# Design review: a minibinder for a NifU N-terminal domain protein

The target is the NIF system FeS cluster assembly NifU N-terminal domain-containing protein from Pseudomonadota.

Target sequence: MDIKQLYKKTILEHNRNPLNYGASDNYTHKAEGINAICGDQVFIYITIVNKVIMQMSFDGESCAISTASSSIMTQFLTGKTIKQAQSLFNDFCLMMDKNSNIDSVESLGEVNALAGVKNFPARIKSATLCWHTMNAALLGEKTATTE

Starting binder sequence: NEPPLSDVEWELYIDMTEFLKSLAEELHRRAEREGDPRAARAYALVNEALVEAKRLKHRGRHRRAYNVYVEAMRRLLERFGISDPVYDRVLAHQ

Modelled complex:
């Protein structure tokens, strides 16, 4: 299965059955991400105990790509420490840089399925919105944008 | 109360999303930087569809969201002469 086919299948699966979907009533960190141009909105809720991400969930009204990225991200980062999540955020941004030749990063595991978004550069911000929102939440910031 | 999307229809929905978001960014730039009133009208059509489809998807109304995009594609072609191969695939599927 080539990377474009894997990307499309991944988007479909995570929209049909999104993981960790829904607002949390019991969180330690939260942020809202907004893409100002198309109006995508994501909320990231994080429960941190002893520097470990015990739970992460997402909600909001966003496109299929943003939804799938949020589903993958929240599942992948649950169980990581804050420092690990920040390192993985940096790795994800490196992979998503449209000018990089990097289509896979060993540390990103299943997140590498999102690399196919680089075939559609206009969609990179849709895939990265939730990751920027997650990072803002970890830093104690209330909002994030992809700009 | 609405039939779920088939795998083919999910692929078309995703491809229409990708086209419409890319088109919205281009039209927004043209409307803002070049003062193009035709681009502004096309942008309004695309943006309305993107907003409504996202709302419907959030509520689990996937069939309705799909139909919003199909109608937007039809109106883009009819009113602005704007189309994409994904719309040909949608018509062939119906």
């Amino acid at each position: 299965m080539d990377i474009k086919q894997l990307y499309k299948k991944t988007i479909l699966e995570h929209n049909r059955n999104p993981l960790n979907y829904g607002a949390s009533d019991n969180y330690t960190h939260k942020a809202e991400g907004i893409n100002a141009i198309c109006g995508d909105q994501v909320f990231i809720y994080i429960t941190i105990v002893n520097k470990v991400i015990m739970q992460m969930s997402f909600d909001g009204e966003s496109c299929a790509i943003s939804t799938a990225s949020s589903s993958i991200m929240t599942q992948f980062l649950t169980g990581k420490t804050i420092k690990q999540a920040q390192s993985l955020f940096n790795d994800f941004c490196l992979m998503m840089d449209k000018n990089s030749n990097i289509d896979s990063v060993e540390s990103l595991g299943e997140v590498n399925a999102l690399a196919g978004v680089k075939n559609f550069p206009a969609r990179i911000k849709s895939a990265t919105l939730c990751w920027h929102t997650m990072n803002a939440a970890l830093l104690g910031e209330k909002t994030a944008t992809t700009e | 109360n609405e039939p779920p999307l088939s795998d083919v229809e999910w692929e078309l929905y995703i491809d229409m999303t990708e086209f419409l978001k890319s088109l919205a960014e281009e039209l927004h730039r043209r409307a803002e930087r070049e003062g193009d009133p035709r681009a502004a009208r096309a942008y309004a059509l695309v943006n309305e569809a993107l907003v409504e489809a996202k709302r419907l998807k959030h509520r689990g109304r996937h069939r309705r969201a799909y139909n919003v995009y199909v109608e937007a594609m039809r109106r883009l072609l009819e009113r602005f002469g704007i189309s994409d191969p994904v719309y040909d695939r949608v018509l062939a599927h119906q």

All structures and outcomes here are computed predictions, not measurements, and real binding may differ.

## Round 1: H58L

H58L appears detrimental to predicted binding. It exchanges a polar imidazole in the binder's second helix for a hydrocarbon side chain that cannot hydrogen bond. The model cannot place either version reliably on the target, so no particular contact can be blamed. The starting sequence remains the working design.

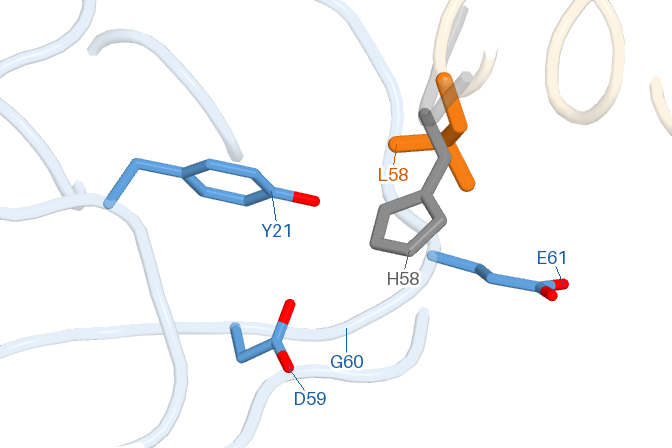
H58L near target Tyr21, Asp59, Gly60 and Glu61, with the old side chain in gray, the new one in orange and target residues in blue. Each close-up shows one of several predicted models, with close polar atoms joined by dashes; only those that persist from model to model count as bonds in the text.

## Round 2: D7E

With D7E on the binder, predicted affinity roughly matches that of the working design. The replacement keeps the negative charge at this first-helix position and extends its reach by one carbon. The binding arrangement stays uncertain, and Asp7 is retained.

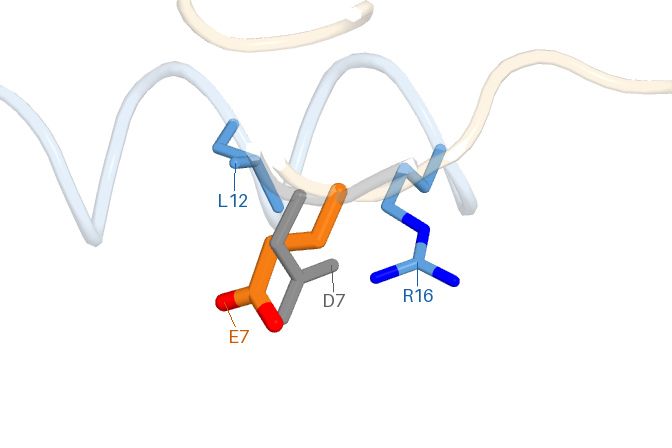
D7E beside target Leu12 and Arg16.

## Round 3: D15E+E25V

Introduced into this binder, D15E+E25V is a predicted setback for binding. Both sites lie in the first helix, where one acid is lengthened and another gives way to a branched, nonpolar residue. Valine generally suits helices less well than glutamate, but the two effects cannot be separated and there are no dependable contacts to consult. Neither is kept.

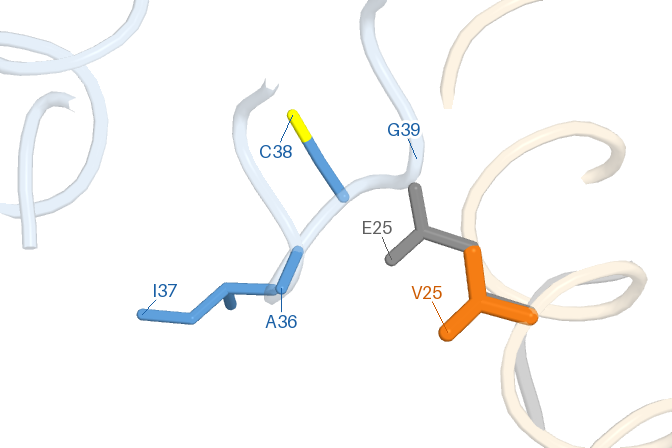
E25V with target Ala36, Ile37, Cys38 and Gly39, the old binder superposed on the new pose.

## Round 4: Y43L

Per the model, Y43L probably does little to alter affinity for the target. The binder's second helix gives up an aromatic ring and a hydroxyl while keeping some hydrophobic bulk. Since neither version docks convincingly, the tie says little about what this position needs. Tyr43 stays.

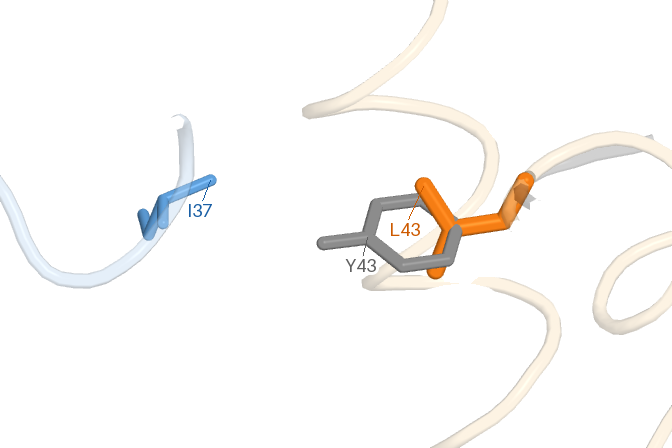
Y43L next to target Ile37.

## Round 5: E25F+R55H

E25F+R55H is expected to weaken binding. An acid in the binder's first helix becomes a large hydrophobic ring, and an arginine in the second becomes a shorter, mostly neutral histidine. The added nonpolar surface brings no well-defined interface, and the cause of the decline is unresolved. The working design is unchanged.

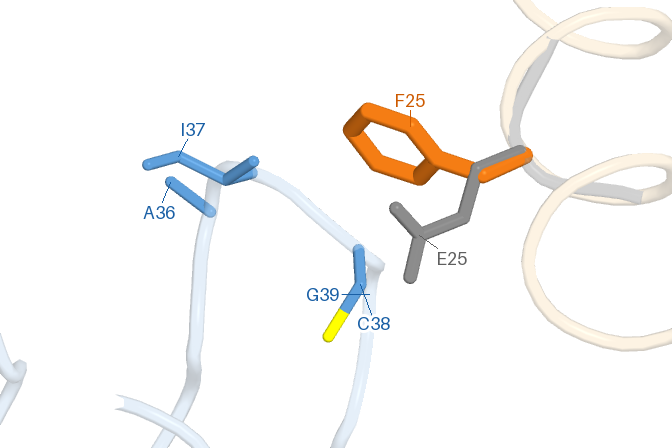
E25F with target Ala36, Ile37, Cys38 and Gly39, the old binder overlaid on the new pose.

## Round 6: E18D+K57R

The E18D+K57R variant has lower predicted affinity than the working design. Both replacements preserve charge, shortening an acid in the binder's first helix and broadening a basic group in the second. Reach or shape may therefore matter at one of these sites, though the placement is too doubtful to confirm this. Both are dropped.

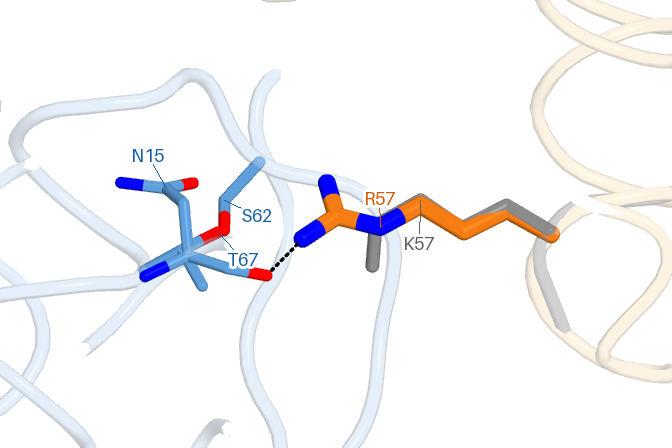
K57R near target Asn15, Ser62 and Thr67, the old binder superposed on the new pose.

## Round 7: E18Y+H58I

In this binder, E18Y+H58I is a step back for modelled binding. It puts an aromatic ring in the first helix and a branched hydrocarbon in the second. As in round 1, an aliphatic residue in place of binder His58 accompanies a decline, but Tyr18 could also be responsible, and no trustworthy complex settles the question. The pair is set aside.

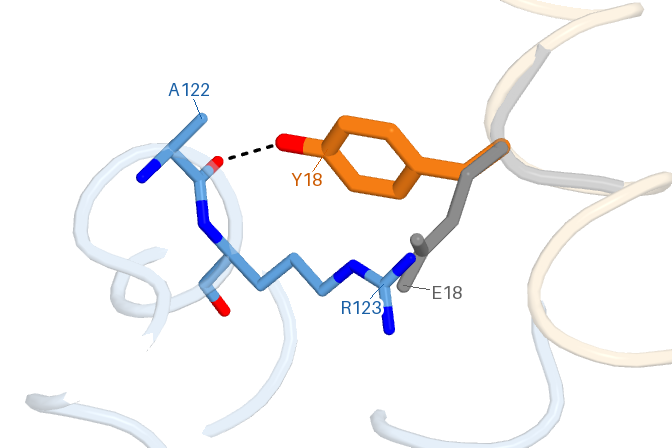
E18Y beside target Ala122 and Arg123, the old binder overlaid on the new pose.

## Round 8: F19M+E25V

According to the model, F19M+E25V probably lowers affinity. Within the binder's first helix, a rigid ring becomes a flexible thioether chain and Glu25 again loses its charge. Every variant lacking Glu25 so far has declined, although each carries another replacement too. The docking remains unresolved, and the working design stands.

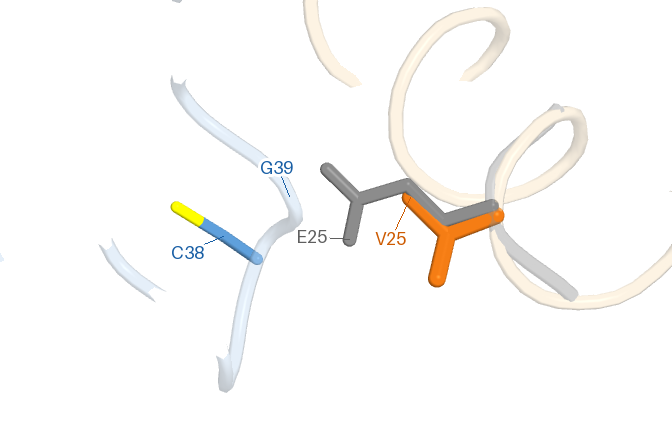
E25V near target Cys38 and Gly39, the old binder superposed on the new pose.

## Round 9: E25D+K57V

E25D+K57V appears unfavorable for predicted binding. This time binder position 25 keeps its charge on a shorter side chain, while position 57 trades a long amine for a small nonpolar group. Both lose reach, but without a credible interface that is only a possible explanation. Glu25 and Lys57 stay.

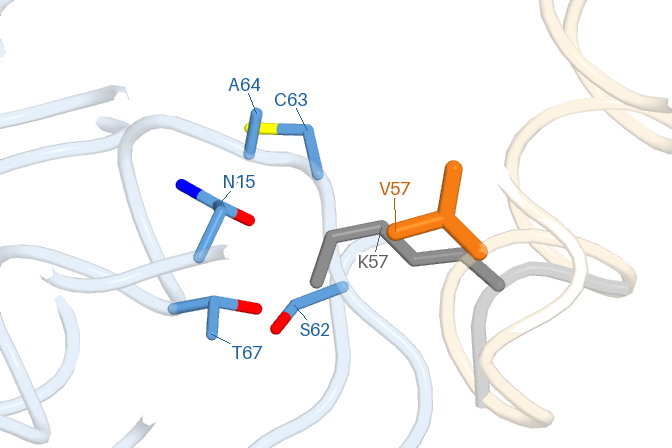
K57V with target Asn15, Ser62, Cys63, Ala64 and Thr67.

## Round 10: E18L+Y43G

With E18L+Y43G, computed affinity falls relative to the working design. The binder's first helix loses a charge and its second loses an entire side chain. Glycine tends to destabilize helices, which might explain why leucine is tolerated at position 43 and this pair is not. Leu18 could equally contribute, and the uncertain structure cannot decide between them. Neither is carried forward.

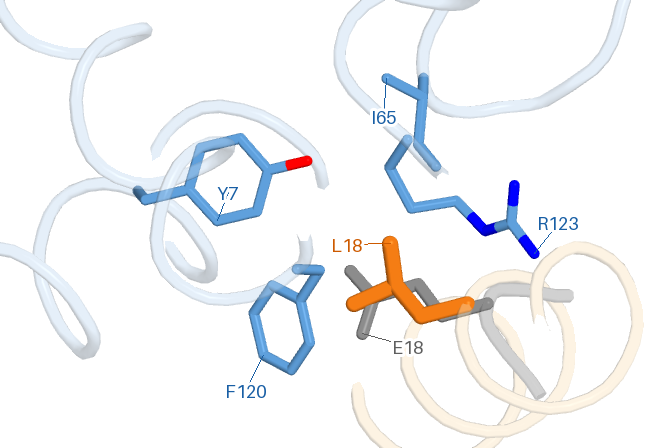
E18L among target Tyr7, Ile65, Phe120 and Arg123.

## Round 11: S6G+I14V

Introducing S6G+I14V sets predicted binding back. Glycine adds flexibility to the loop before the binder's first helix, and valine trims a carbon from a hydrophobic side chain within that helix. No reliable contacts are available to explain the loss, and the starting sequence is still the working design.

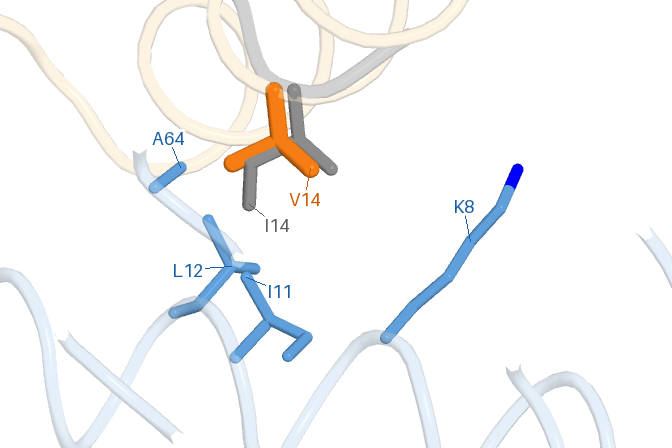
I14V near target Lys8, Ile11, Leu12 and Ala64.

## Round 12: K54Y

Per the model, K54Y probably boosts affinity by a large margin. Where the Lys54 binder has no settled placement, this variant has a defined interface. Tyr54, in the binder's second helix, lies against target Gly39 and Asp40 on a strand and Glu61, Ser62 and Cys63 on a loop. It also hydrogen bonds to Asp40.

Lysine might seem the natural partner for a patch containing two acids. The result suggests that shape matters more here, with a broad, rigid ring covering the small glycine and its neighbors better than a flexible chain can. K54Y enters the working design.

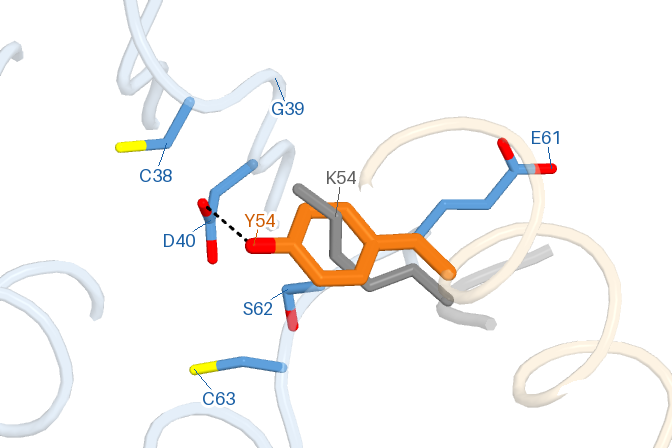
K54Y with target Cys38, Gly39, Asp40, Glu61, Ser62 and Cys63.

## Round 13: E18F

E18F appears strongly detrimental to predicted binding. Glu18, in the binder's first helix, rests against target Ile65 and Arg123 and hydrogen bonds to Ser126. Phe18 touches all three but cannot make that side-chain bond.

The losses spread further. Binder Ile14 leaves target Ile65, binder Leu50 leaves target Cys38, and the salt bridge from binder Glu25 to target Lys125 breaks. In this sequence, swapping a polar anchor for a bulky ring seems to disturb how both helices sit. The working design keeps Glu18.

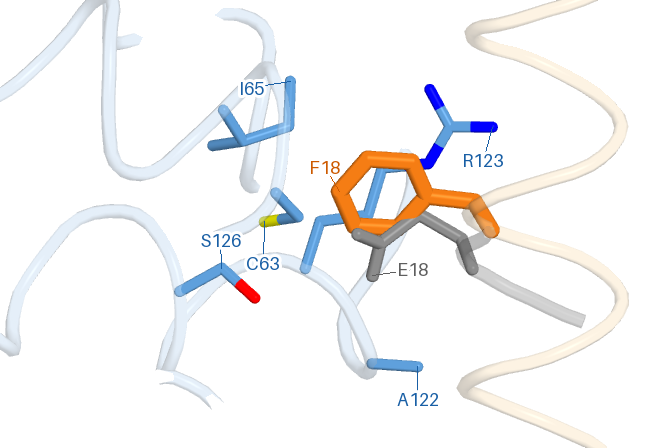
E18F among target Cys63, Ile65, Ala122, Arg123 and Ser126.

## Round 14: D15E+Y54E

For D15E+Y54E, predicted affinity drops far below that of the working design. Beforehand, binder Asp15 forms a salt bridge with target Arg123, and binder Tyr54 covers the patch around target Gly39 and Ser62. Afterward, the model no longer finds a dependable binding arrangement.

Y54E is the likelier cause, since it removes the ring that established the interface and puts a negative charge where target Asp40 and Glu61 could repel it. D15E also features in the decline of round 3, however, so it cannot be cleared. Both are discarded.

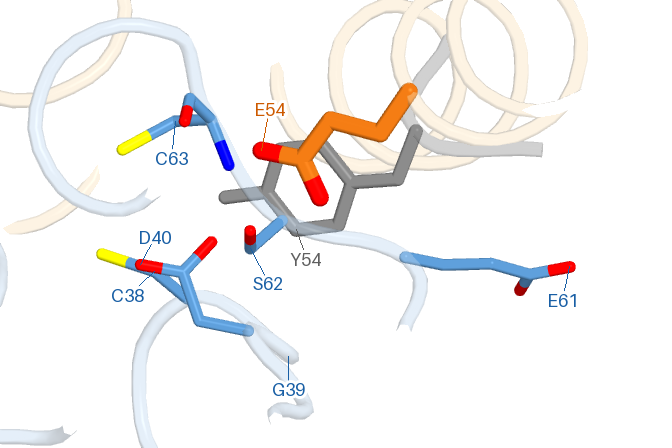
Y54E with target Cys38, Gly39, Asp40, Glu61, Ser62 and Cys63.

## Round 15: T17D+E18F

Introduced together, T17D+E18F is a predicted improvement for binding. In the binder's first helix, Thr17 touches only target Cys63, whereas Asp17 also reaches Ala64 and hydrogen bonds to its backbone. Ala64 lies at the start of a target helix, where exposed backbone amides commonly welcome a carboxylate. Phe18 gives up the glutamate's bond to target Ser126, nestles against Ile65, Phe120 and Arg123, and bonds to Arg123 through its own backbone.

Contacts shift along the helix. Binder Glu11 meets target Leu12, binder Ile14 moves from target Ile65 to Asn15, and binder Asp15 switches its salt bridge from target Arg123 to Lys8. The backbone of binder Leu5 loses its hydrogen bond to target Arg16.

E18F alone fares far worse on this same background, so Asp17 makes the difference, plausibly by supplying a new polar anchor that lets the ring settle. T17D is untested alone, which leaves the value of Phe18 itself open. Both join the working design.

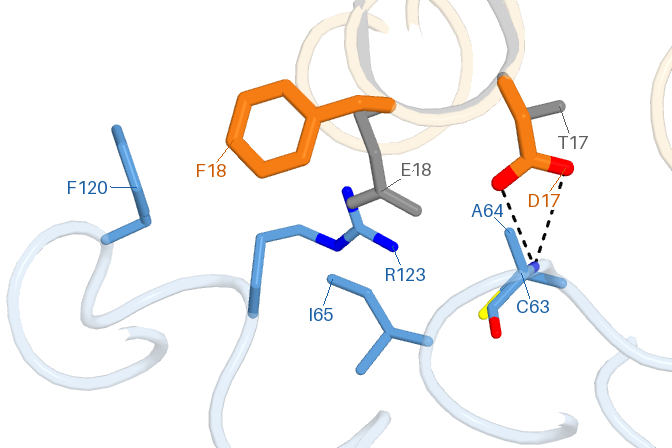
T17D+E18F with target Cys63, Ala64, Ile65, Phe120 and Arg123, the old binder overlaid on the new pose.

## Round 16: S22D+N47H

The model suggests that S22D+N47H raises affinity for the target. In the binder's first helix, Ser22 hydrogen bonds to target Arg123, while Asp22 lies against it and forms a salt bridge. An unfavorable close approach between binder Lys21 and that same arginine disappears. In the second helix, Asn47 only grazes target Ile37 and Cys38, whereas the larger His47 rests on Cys38 and hydrogen bonds to the backbone of Ala36.

Binder Phe18 also shifts, losing target Phe120 and its backbone bond to Arg123 while gaining Tyr7, Lys8 and Ile11. Better charge pairing and a closer fit to the target loop could each contribute, and neither replacement is isolated. Both are carried forward.

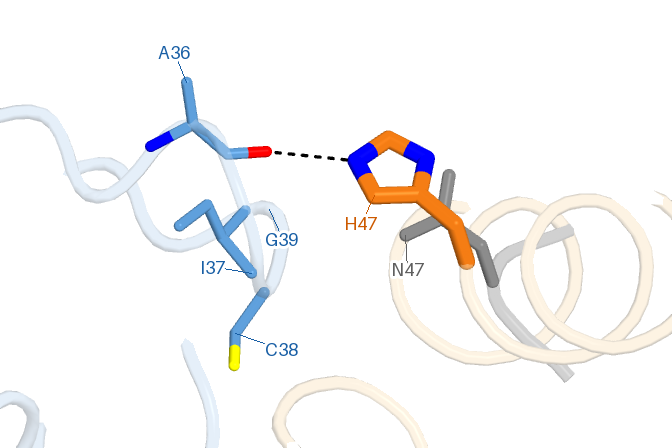
N47H beside target Ala36, Ile37, Cys38 and Gly39.

## Round 17: Y54F

Y54F appears largely inconsequential for predicted binding. Removing the hydroxyl from binder Tyr54 costs hydrogen bonds to target Asp40 and the backbone of Cys38, and binder Lys21 loses its packing against target Ala122 and Ser126. Yet Phe54 still covers target Gly39, Asp40, Glu61, Ser62 and Cys63. Together with the lysine and glutamate results, this suggests that the ring supplies most of the benefit. The working design retains Tyr54.

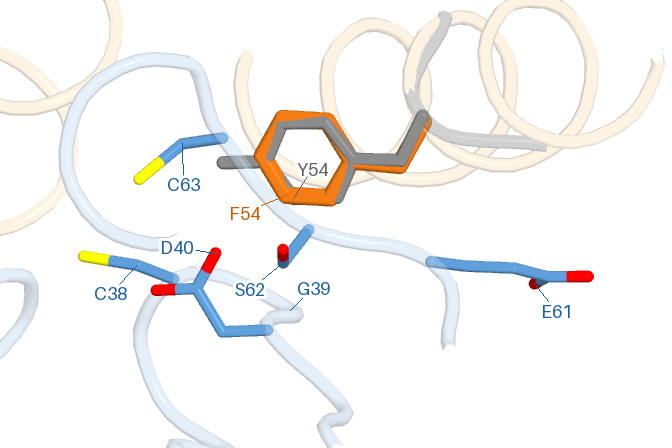
Y54F with target Cys38, Gly39, Asp40, Glu61, Ser62 and Cys63.

## The resulting design

The best design is that of round 16, carrying T17D+E18F+S22D+N47H+K54Y. It is predicted to bind far better than the starting sequence, with a confidently modelled interface.

Final binder sequence: NEPPLSDVEWELYIDMDFFLKDLAEELHRRAEREGDPRAARAYALVHEALVEAYRLKHRGRHRRAYNVYVEAMRRLLERFGISDPVYDRVLAHQ

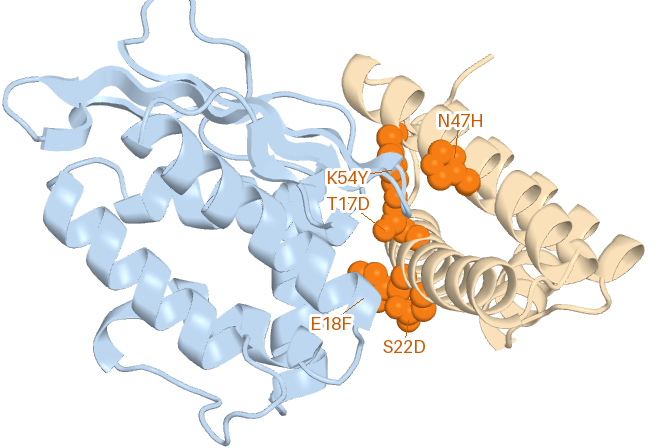
The whole final complex, with the target in pale blue, the binder in pale orange and side chains that differ from the start as orange spheres.

## What the target wants from a binder

Above all, the predictions favor an aromatic ring at binder position 54, laid across target Gly39, Asp40 and Glu61 through Cys63. Tyrosine and phenylalanine serve about equally.

Around that ring, they favor side chains that can hydrogen bond to the target's loops, often to the backbone. Binder Tyr43 bonds to target Ile37, His47 to Ala36, His58 to Asp59, and Lys57 to Ser62, Cys63, Asn15 and Thr67. These roles rest mainly on the final model, since most replacements at these sites were tried before the binder had a settled placement.

On the binder's first helix, the predictions favor aspartate at position 17, facing the backbone of target Ala64. Beside it, Phe18 and Ile14 meet a largely hydrophobic surface that includes target Ile11, Leu12 and Ile65, and Trp10 rests on target Asn15 and Arg16. Acids match the surrounding positive charges, with binder Asp7, Asp15, Asp22 and Glu25 pairing with target Arg16, Lys8, Arg123 and Lys125, respectively. Binder Lys21 supplies the reverse pairing with target Asp40.

The predictions argue against lysine or glutamate at binder position 54, against Phe18 without Asp17, and probably against crowding a positive charge onto target Arg123. More tentatively, they discourage aliphatic residues at binder position 58 and replacing binder Glu25 or Lys57.